Target, a cupin domain protein from Pirellulaceae: MSTLAQPGTAIDVGPLGAAFAEASPGILLKTDAMKVRRLIISKGKEIPEHKATGEITVHCIEGNVLFHCLGNSIELTAGKLLYLPAGELHAVTARENSTLLVTMLSAN

Starting antibody Fv: VH: EVQLVESGPGLVQPSQSLSITCTVSGFSLKFYEVHWVRQSPGKGLEWLGVISVYGNNAYNAAFISRLSITKDNSKSQVFFKMNSLQPNDTAVYYCDREDDEIFASVYWGQGTLVTVSA VL: DVLMTQSPLSLPVSLGDQASISCRSSQTVKDNFGDNNLEWYLQKPGQSPKLLIYKVSTRFYGVPDRFSGSGSGTDFTLKISRVEAEDLGVYYCFQSNYKSATFGGGTKLEIK

Predicted starting complex, target first:
């Protein structure tokens, strides 16, 4: 299913707060070159190890996750951003209810 | 519990407009888009369009000239309007929502039959 | 737009048979991020459609393992290893991307 990004439209990606239980992870925008997703991960849940076909950034909007990559576990809290090149294995463990904003570039 | 319920007129005269309301519960239209699909004897399932979280639309090109989808987040309602109905628009009309994790249509209304009289 | 063509249109079987349904797209369903957004749905008479397979080959929760999806590029197949009475109905392939969404024309699985 496609939801086209409208140029110049502001998308509210701030903390969900009380709306956390109601909100959906989803693709916020997608073009030929980039995709932006909101991930919503409940406390104690994990995203198992995987890799992306393009470069990614992971921006923690709220909460606390352990981001497992490159042989390390890196704590991401609100306001922190992490970069990974294409093909790098990573996994995520939510230590608190957490919202992440993930931007992915297409593979050229 | 996620639910979607379509409410439509049942019978429509040729050349008239169709209005269907999809009432949702168990989730918020602030965070979920809603899709429309119909099932007709002649063409099976046809995707008709979607209203996004921000209220903008994408439509099947075959319907874009006569279809309008709107919503009211506070009422938990999505409004489907299609103009200039003809007998081959007789179908069961569904609203549906995708699953959170897989982004495929898992939650469907029961559908509402719309018959366009000959 | 992407055109989805299914074959056969009707597939008569005996219970216990293997069934194979083909779906072809007019262009690749693989997006620029490596995802193949190809799904299979079953609609039984009087019921809403039900998701069987997403991303070409991943079974949705609760779908029996006698269902399998395969394919790549523009050619996709749904197989049922041993047809049961509950499997009868109309099968649809479906593609979506940020530009369009399209069902195939359907394949009716029915008893000989």
């Amino acid at each position: 299913m496609s939801t086209l990004a409208q140029p110049g439209t502001a998308i509210d990606v701030g903390p969900l707060g009380a709306a956390f239980a109601e909100a959906s992870p989803g693709i916020l925008l997608k073009t030929d070159a980039m995709k932006v997703r909101r991930l919503i991960i409940s406390k104690g849940k994990e995203i198992p190890e995987h890799k992306a076909t393009g470069e990614i950034t992971v921006h923690c909007i709220e909460g606390n996750v352990l981001f497992h990559c490159l042989g390390n576990s890196i704590e991401l809290t609100a306001g922190k951003l992490l970069y990974l090149p294409a093909g790098e294995l990573h996994a995520v463990t939510a230590r608190e209810n957490s919202t992440l904003l993930v931007t992915m570039l297409s593979a050229n | 519990e996620v639910q979607l319920v379509e409410s439509g007129p049942g019978l429509v005269q040729p050349s008239q407009s169709l209005s269907i309301t999809c009432t949702v519960s168990g989730f918020s239209l602030k965070f979920y888009e809603v899709h429309w699909v119909r099932q007709s004897p002649g063409k099976g399932l046809e995707w008709l369009g979607v209203i996004s979280v921000y209220g903008n639309n994408a439509y099947n090109a075959a319907f874009i000239s006569r279809l309008s989808i709107t919503k009211d987040n506070s009422k938990s309602q999505v409004f489907f309007k299609m103009n200039s109905l003809q007998p081959n628009d007789t179908a069961v009309y569904y609203c549906d929502r995708e699953d959170d994790e897989i982004f495929a249509s898992v939650y469907w209304g029961q559908g509402t039959l719309v018959t366009v009289s000959a | 737009d992407v055109l989805m063509t299914q074959s056969p249109l009707s597939l008569p079987v005996s219970l216990g048979d293997q069934a194979s349904i083909s779906c072809r797209s007019s262009q690749t369903v693989k997006d620029n991020f490596g995802d193949n957004n190809l799904e299979w749905y079953l609609q039984k008479p009087g019921q809403s459609p039900k998701l069987l397979i997403y991303k070409v080959s991943t079974r949705f929760y609760g779908v029996p393992d006698r269902f399998s999806g395969s394919g790549s590029g523009t050619d996709f197949t749904l197989k049922i290893s041993r047809v049961e009475a509950e499997d009868l109905g109309v099968y649809y392939c479906f593609q979506s991307n940020y530009k369009s969404a399209t069902f195939g024309g359907g394949t009716k699985l029915e008893i000989k």

The site combines the target's N-terminal tail, the stretch from Leu16 to Arg38, Thr53, and residues near the C-terminus. Numbering runs sequentially along each chain, and residues without a heavy-chain or light-chain label belong to the target. All structures and binding effects here are computed, not measured.

Q: What happens with heavy-chain phenylalanine 31 to histidine plus light-chain valine 56 to alanine?

A: The phenylalanine rests against Leu16, Ala19, Glu22 and Ala23, while the valine has no consistent contact. Computed binding goes down, and no reliable pose emerges. Histidine may be too polar for this largely greasy patch, though either mutation could be responsible.

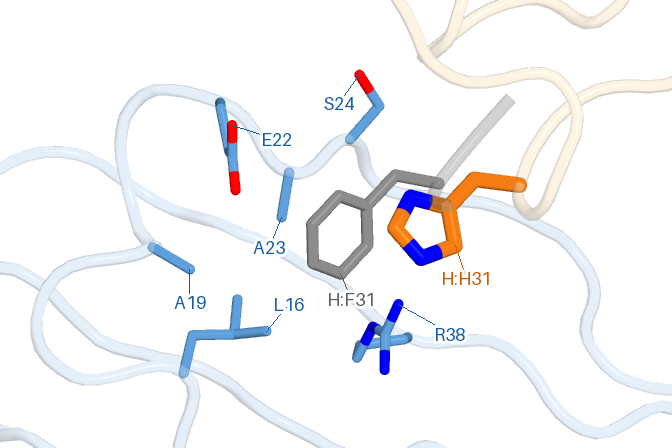
Heavy-chain phenylalanine 31 to histidine near Leu16, Ala19, Glu22 and Ala23, with the old side chain gray, the new one orange and target residues blue. Throughout, dashed lines are the polar contacts of just the one model drawn; the text goes by what most predictions agree on, which may be fewer bonds.

Q: How about heavy-chain phenylalanine 31 to proline with heavy-chain serine 52 to tyrosine?

A: The phenylalanine covers the Leu16 patch, and the serine sits against Thr3. This design badly underperforms in silico, and its placement is uncertain. Proline may constrain the loop, or tyrosine may crowd the target's tail.

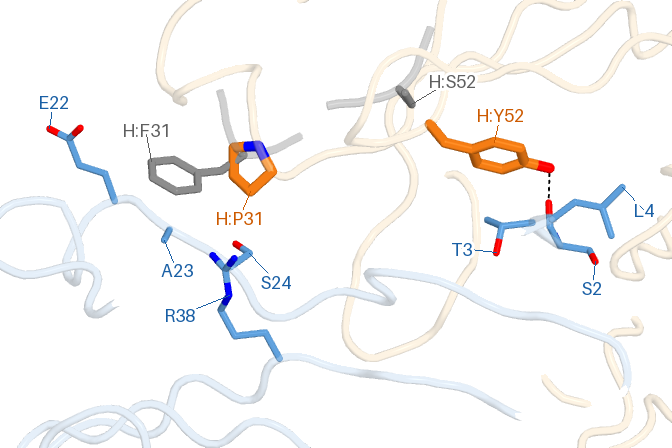
Heavy-chain phenylalanine 31 to proline and serine 52 to tyrosine, near Thr3 and Glu22 to Ser24.

Q: What if heavy-chain phenylalanine 31 to histidine is paired with light-chain asparagine 97 to phenylalanine?

A: The phenylalanine lies on the Leu16 patch, and the asparagine grazes Met1 and Ser2. The pair is predicted to be strongly deleterious, with no dependable pose. Both histidine designs lose ground, which casts suspicion on the shared mutation without isolating it.

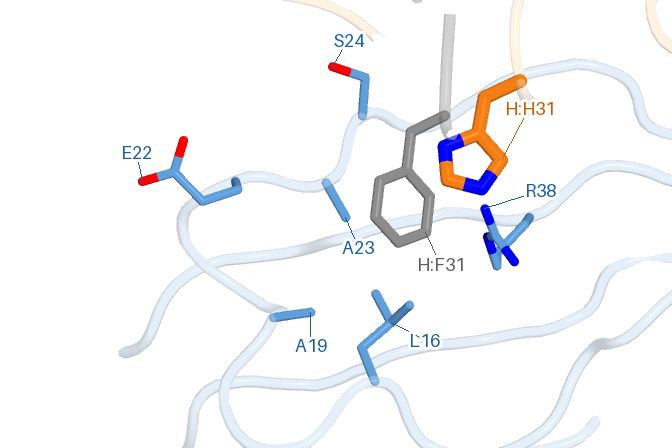
Heavy-chain phenylalanine 31 to histidine beside Leu16, Ala19, Glu22 and Ala23.

Q: What does heavy-chain phenylalanine 31 to tryptophan do alone?

A: The original ring touches Leu16, Ala19, Glu22 and Ala23. Computed binding goes up, making this the current lead. Tryptophan keeps those contacts and reaches Ser24, although heavy-chain Asp100 loses its hydrogen bond to that serine. The broader ring probably covers the patch more fully.

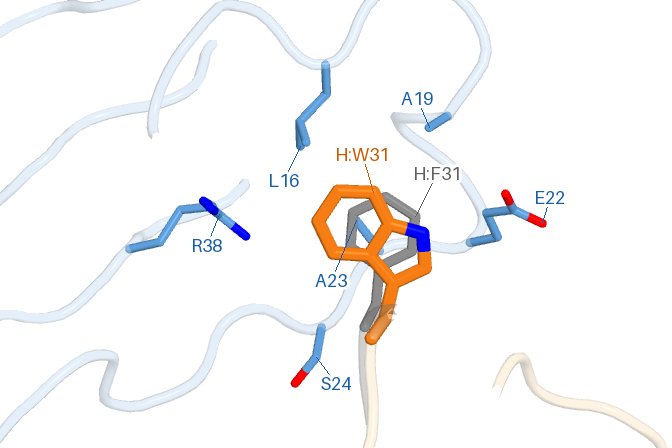
Heavy-chain phenylalanine 31 to tryptophan among Leu16, Ala19, Glu22, Ala23 and Ser24.

Q: How do heavy-chain phenylalanine 103 to glutamate and light-chain asparagine 97 to lysine fare?

A: In the current lead, the phenylalanine contacts Gly26 and the asparagine brushes Ser2. The design outperforms in silico, and both mutations carry forward. The glutamate forms a salt bridge with Arg37, the lysine finds no stable partner, and heavy-chain Ser52 and Tyr54 gain contacts along the tail. Charge pairing is a plausible reason, but neither mutation is tested alone.

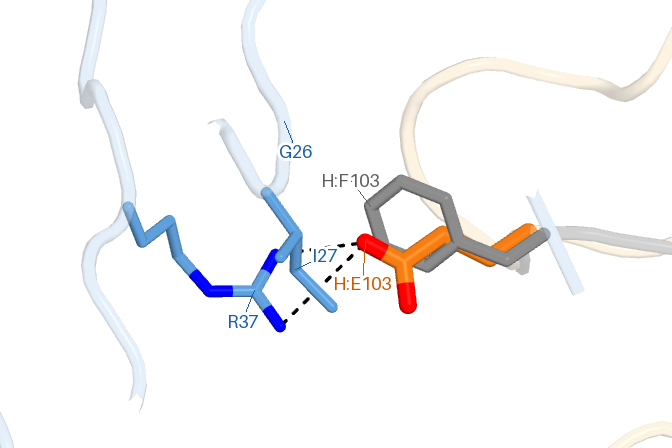
Heavy-chain phenylalanine 103 to glutamate near Gly26, Ile27 and Arg37.

Q: What comes of light-chain aspartate 31 to glycine with light-chain asparagine 32 to tyrosine?

A: The aspartate forms a salt bridge with Lys30, and the asparagine hydrogen-bonds to the backbones of Asp32 and Ala107. Computed binding goes down sharply, leaving no trustworthy pose. Glycine cannot pair with a charge, and tyrosine may disturb the loop's close polar fit.

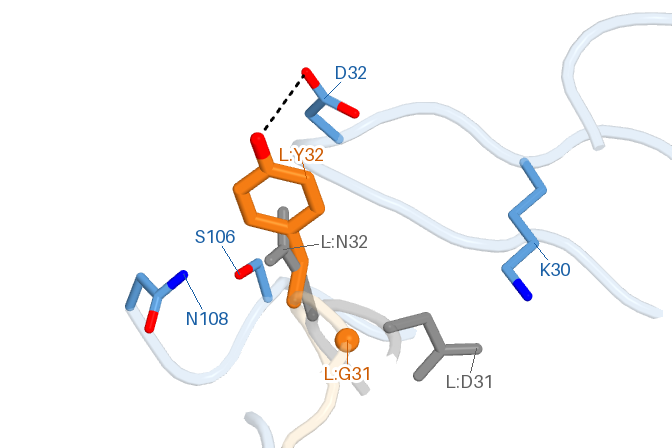
Light-chain aspartate 31 to glycine and asparagine 32 to tyrosine, near Lys30, Asp32 and Ser106.

Q: What is the effect of light-chain lysine 99 to valine?

A: The lysine leans on Met1. The mutation is predicted to be neutral, so the current lead stays. Valine makes no lasting contact, suggesting that this touch contributes little.

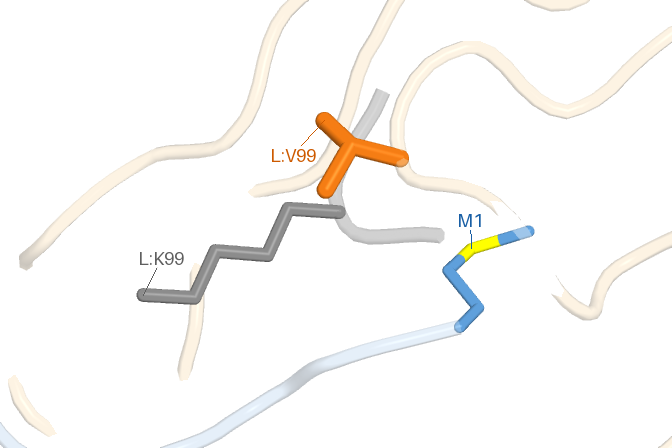
Light-chain lysine 99 to valine beside Met1.

Q: What about light-chain asparagine 32 to tyrosine with light-chain serine 96 to tyrosine?

A: The asparagine bonds to the backbones of Asp32 and Ala107, while the serine skims Met1. The design underperforms in silico by a wide margin. The tyrosines settle against Asp32 and Met1 respectively, but both backbone bonds vanish, as does a hydrogen bond the current lead makes from heavy-chain Trp31 to Glu22. Added bulk apparently cannot replace that polar fit.

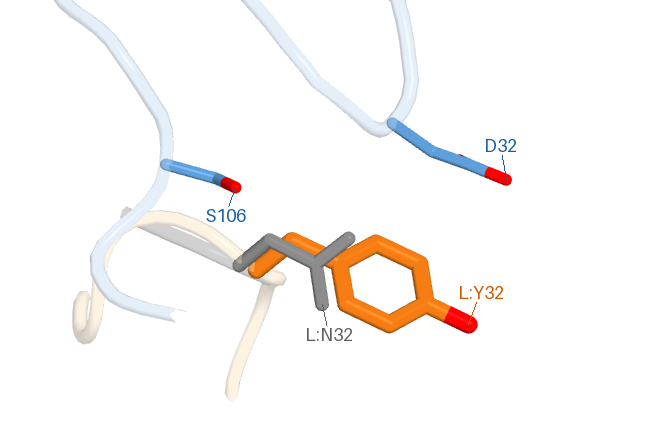
Light-chain asparagine 32 to tyrosine near Asp32 and Ser106.

Q: How does light-chain lysine 99 to methionine compare?

A: The starting point is again the lysine's contact with Met1. Computed binding is essentially unchanged, and the mutation is not kept. Methionine preserves the contact, while heavy-chain His35 meets Met1 and heavy-chain Asn56 meets Gln6. As with valine, losing the charge seems to matter little.

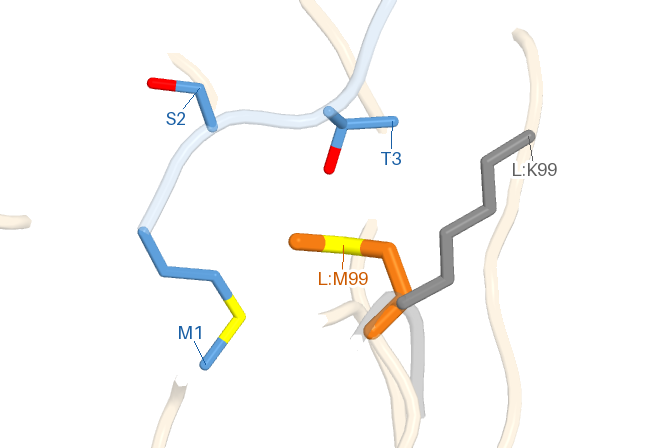
Light-chain lysine 99 to methionine near Met1, Ser2 and Thr3.

Q: What follows from heavy-chain tryptophan 31 to asparagine with light-chain phenylalanine 33 to histidine?

A: The tryptophan covers the Leu16 patch. The phenylalanine nestles among Lys30, Met34, Lys35 and Met104 to Ser106, its backbone hydrogen-bonded to Thr53. The combination is predicted to be highly deleterious, and its pose is unresolved. Making both residues smaller and more polar probably sacrifices hydrophobic burial in two places.

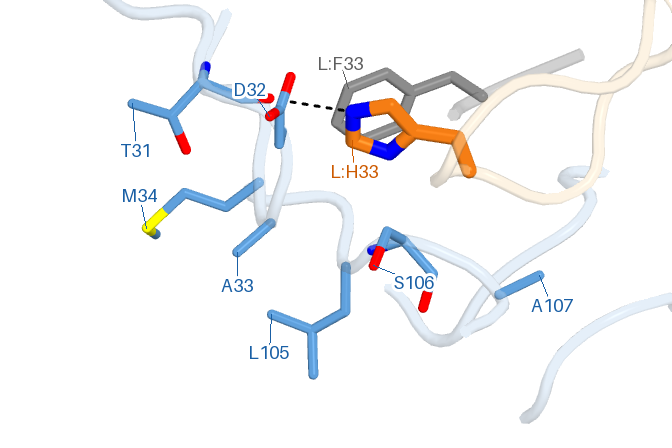
Light-chain phenylalanine 33 to histidine near Met34, Leu105 and Ser106.

Q: Where do heavy-chain serine 52 to asparagine and heavy-chain tyrosine 54 to valine take the design?

A: The serine touches Thr3, and the tyrosine lies across Leu4, Ala5 and Ile11. Computed binding goes down. The new asparagine only brushes Thr3 and Leu4, the valine just reaches Thr9, and heavy-chain Asn56 loses its bond to the Leu4 backbone. Valine is likely too short to stand in for the ring.

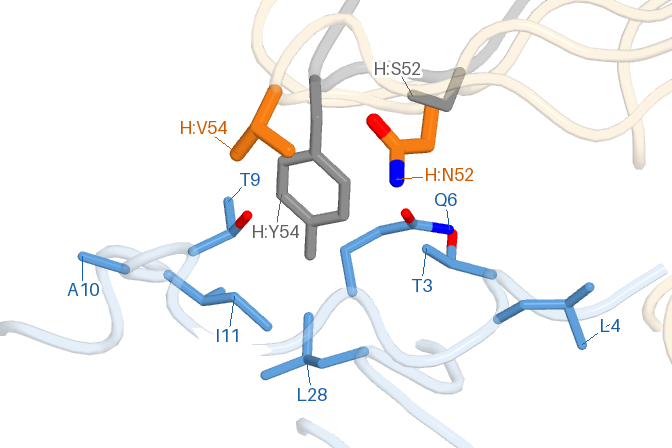
Heavy-chain serine 52 to asparagine and tyrosine 54 to valine, near Thr3, Leu4, Thr9 and Ile11.

Q: What results from heavy-chain asparagine 56 to arginine with light-chain phenylalanine 33 to tryptophan?

A: The asparagine hydrogen-bonds to the Leu4 backbone, and the phenylalanine occupies the pocket by Met34 and Leu105. This design greatly underperforms in silico. Arginine trades that bond for contact with Gln6. Tryptophan keeps the pocket contacts and bonds to the Thr31 backbone, but the Thr53 bond disappears, along with light-chain Asn32's bond to Ala107. The larger ring may displace its loop, though the arginine could also be costly.

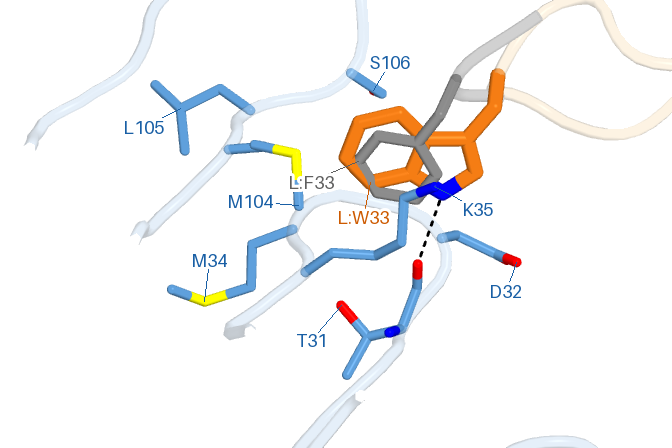
Light-chain phenylalanine 33 to tryptophan among Thr31, Met34, Lys35, Met104 and Leu105.

Q: What does heavy-chain tryptophan 31 to lysine do by itself?

A: The tryptophan spans the Leu16 patch and hydrogen-bonds to Glu22. The mutation is predicted to be deleterious. Lysine finds no regular partner, not even Glu22, and the antibody shifts, losing contacts with Ser24 and Pro25 while heavy-chain Glu103 picks up Lys30. A flexible, charged chain seems a poor substitute for a broad ring here.

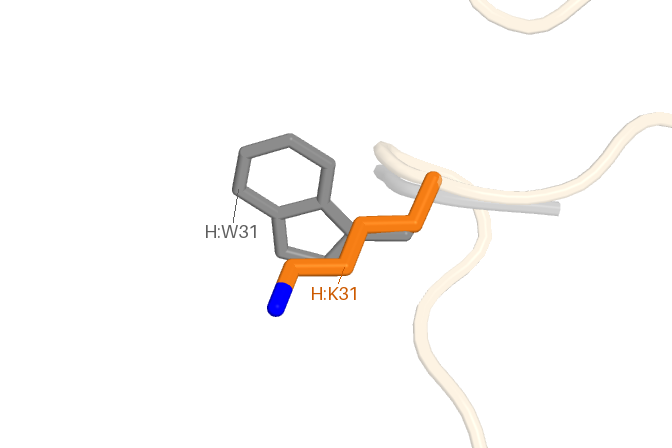
Heavy-chain tryptophan 31 to lysine, with the old binder overlaid on the new pose and no target residue near enough to draw.

Q: How about heavy-chain tyrosine 32 to glycine with light-chain glycine 34 to asparagine?

A: The tyrosine rests on Ser24, and the glycine grazes Thr53. The design performs about level with the current lead in silico and is not adopted. The new glycine loses the Ser24 contact, the asparagine skims Thr53 and Ala107, and heavy-chain Trp31 lets go of Glu22. Those lost contacts may be minor, or the effects may cancel.

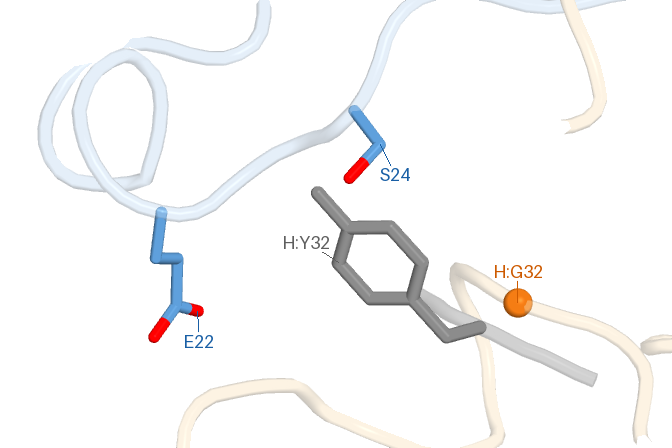
Heavy-chain tyrosine 32 to glycine near Glu22 and Ser24.

Q: What happens with heavy-chain tryptophan 31 to valine and light-chain asparagine 32 to histidine?

A: The tryptophan sits on the Leu16 patch, and the asparagine links to Asp32 and Ala107. Computed binding goes down steeply, without a credible pose. Valine is hydrophobic but probably too small, and histidine may not reproduce the asparagine's bonding geometry.

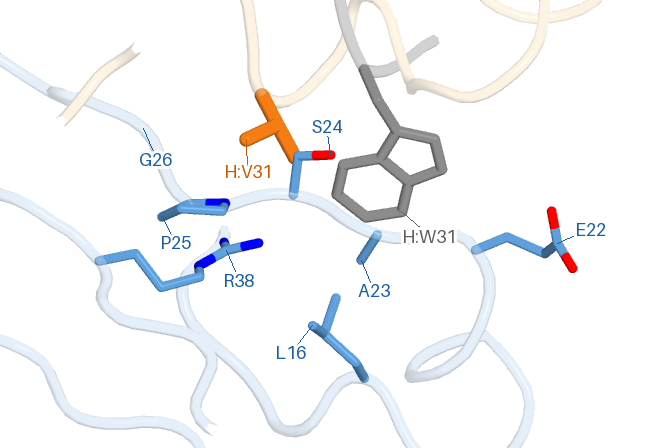
Heavy-chain tryptophan 31 to valine near Leu16, Glu22 and Ala23.

Q: What about heavy-chain tyrosine 32 to asparagine with light-chain lysine 97 to valine?

A: The tyrosine contacts Ser24, while the lysine has no fixed partner. The pair underperforms in silico. Asparagine makes only glancing contact with Ser24, as does valine with Met1, and heavy-chain Tyr54 slips off Leu4 and Ala5. Since the glycine design tolerates losing this tyrosine, the looser hold on the tail may be the better explanation.

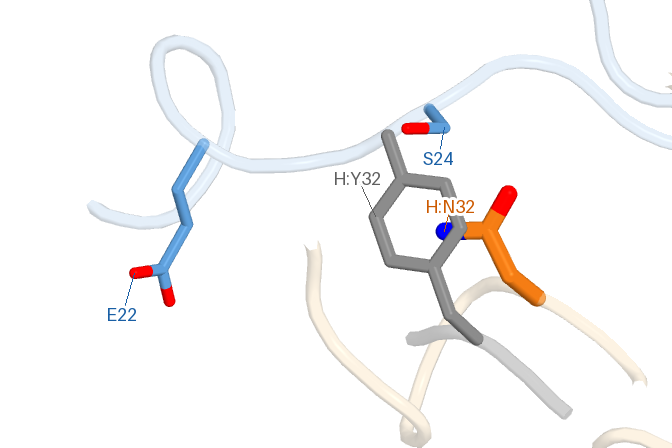
Heavy-chain tyrosine 32 to asparagine beside Glu22 and Ser24.

Q: How do heavy-chain glutamate 98 to glycine and heavy-chain aspartate 100 to asparagine fare?

A: The glutamate hydrogen-bonds to the Met1 backbone, and the aspartate touches Pro25. Together the mutations are predicted to be strongly beneficial, and this becomes the current lead. Glycine has no persistent contact, but asparagine lies against Gly26 and Ile27, forming a backbone-to-backbone hydrogen bond with Ile27. Heavy-chain Glu101 takes over Pro25, and heavy-chain Glu103 switches its salt bridge from Arg37 to Lys30. Shedding two charges and adding flexibility may let this acidic loop settle closer, though the credit cannot be divided.

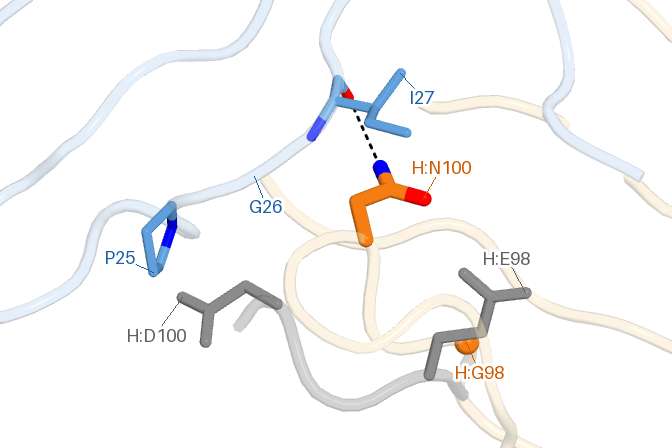
Heavy-chain glutamate 98 to glycine and aspartate 100 to asparagine near Pro25, Gly26 and Ile27, with the old binder overlaid on the new pose.

That design is the best overall, far outperforming the start in silico with a confidently modelled interface. It carries heavy-chain Trp31, Gly98, Asn100 and Glu103, plus light-chain Lys97.

Final design: VH: EVQLVESGPGLVQPSQSLSITCTVSGFSLKWYEVHWVRQSPGKGLEWLGVISVYGNNAYNAAFISRLSITKDNSKSQVFFKMNSLQPNDTAVYYCDRGDNEIEASVYWGQGTLVTVSA VL: DVLMTQSPLSLPVSLGDQASISCRSSQTVKDNFGDNNLEWYLQKPGQSPKLLIYKVSTRFYGVPDRFSGSGSGTDFTLKISRVEAEDLGVYYCFQSKYKSATFGGGTKLEIK

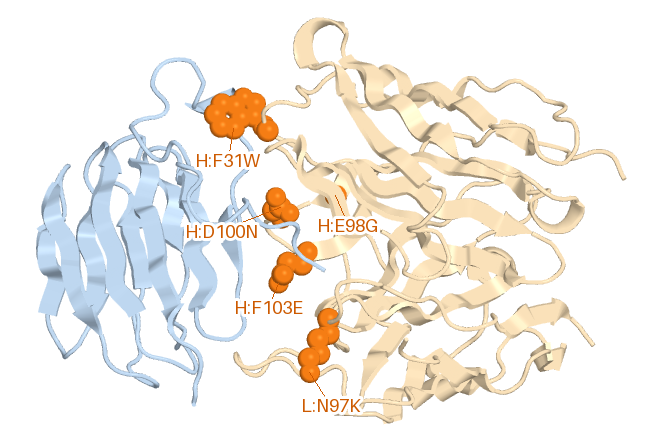
The final complex, with the target pale blue, the binder pale orange and side chains that differ from the start as orange spheres.

For this target, the predictions favor a large aromatic at heavy-chain 31 over Leu16, Ala19 and Ala23, with tryptophan the best tried. They also favor retaining heavy-chain Tyr54 against the tail and light-chain Phe33 by Met34 and Leu105. Around these rings, the preferred design uses light-chain Asn32 and heavy-chain Asn56 and Asn100 to bond with target backbone, and heavy-chain Gly98 alongside. Acids at heavy-chain 103 and light-chain 31 meet Lys30, and light-chain Asp35 meets Lys35.

Light-chain 99 appears tolerant. The predictions argue against small or charged residues at heavy-chain 31, rings at light-chain 32, and replacing light-chain Phe33, although most of that evidence comes from paired mutations.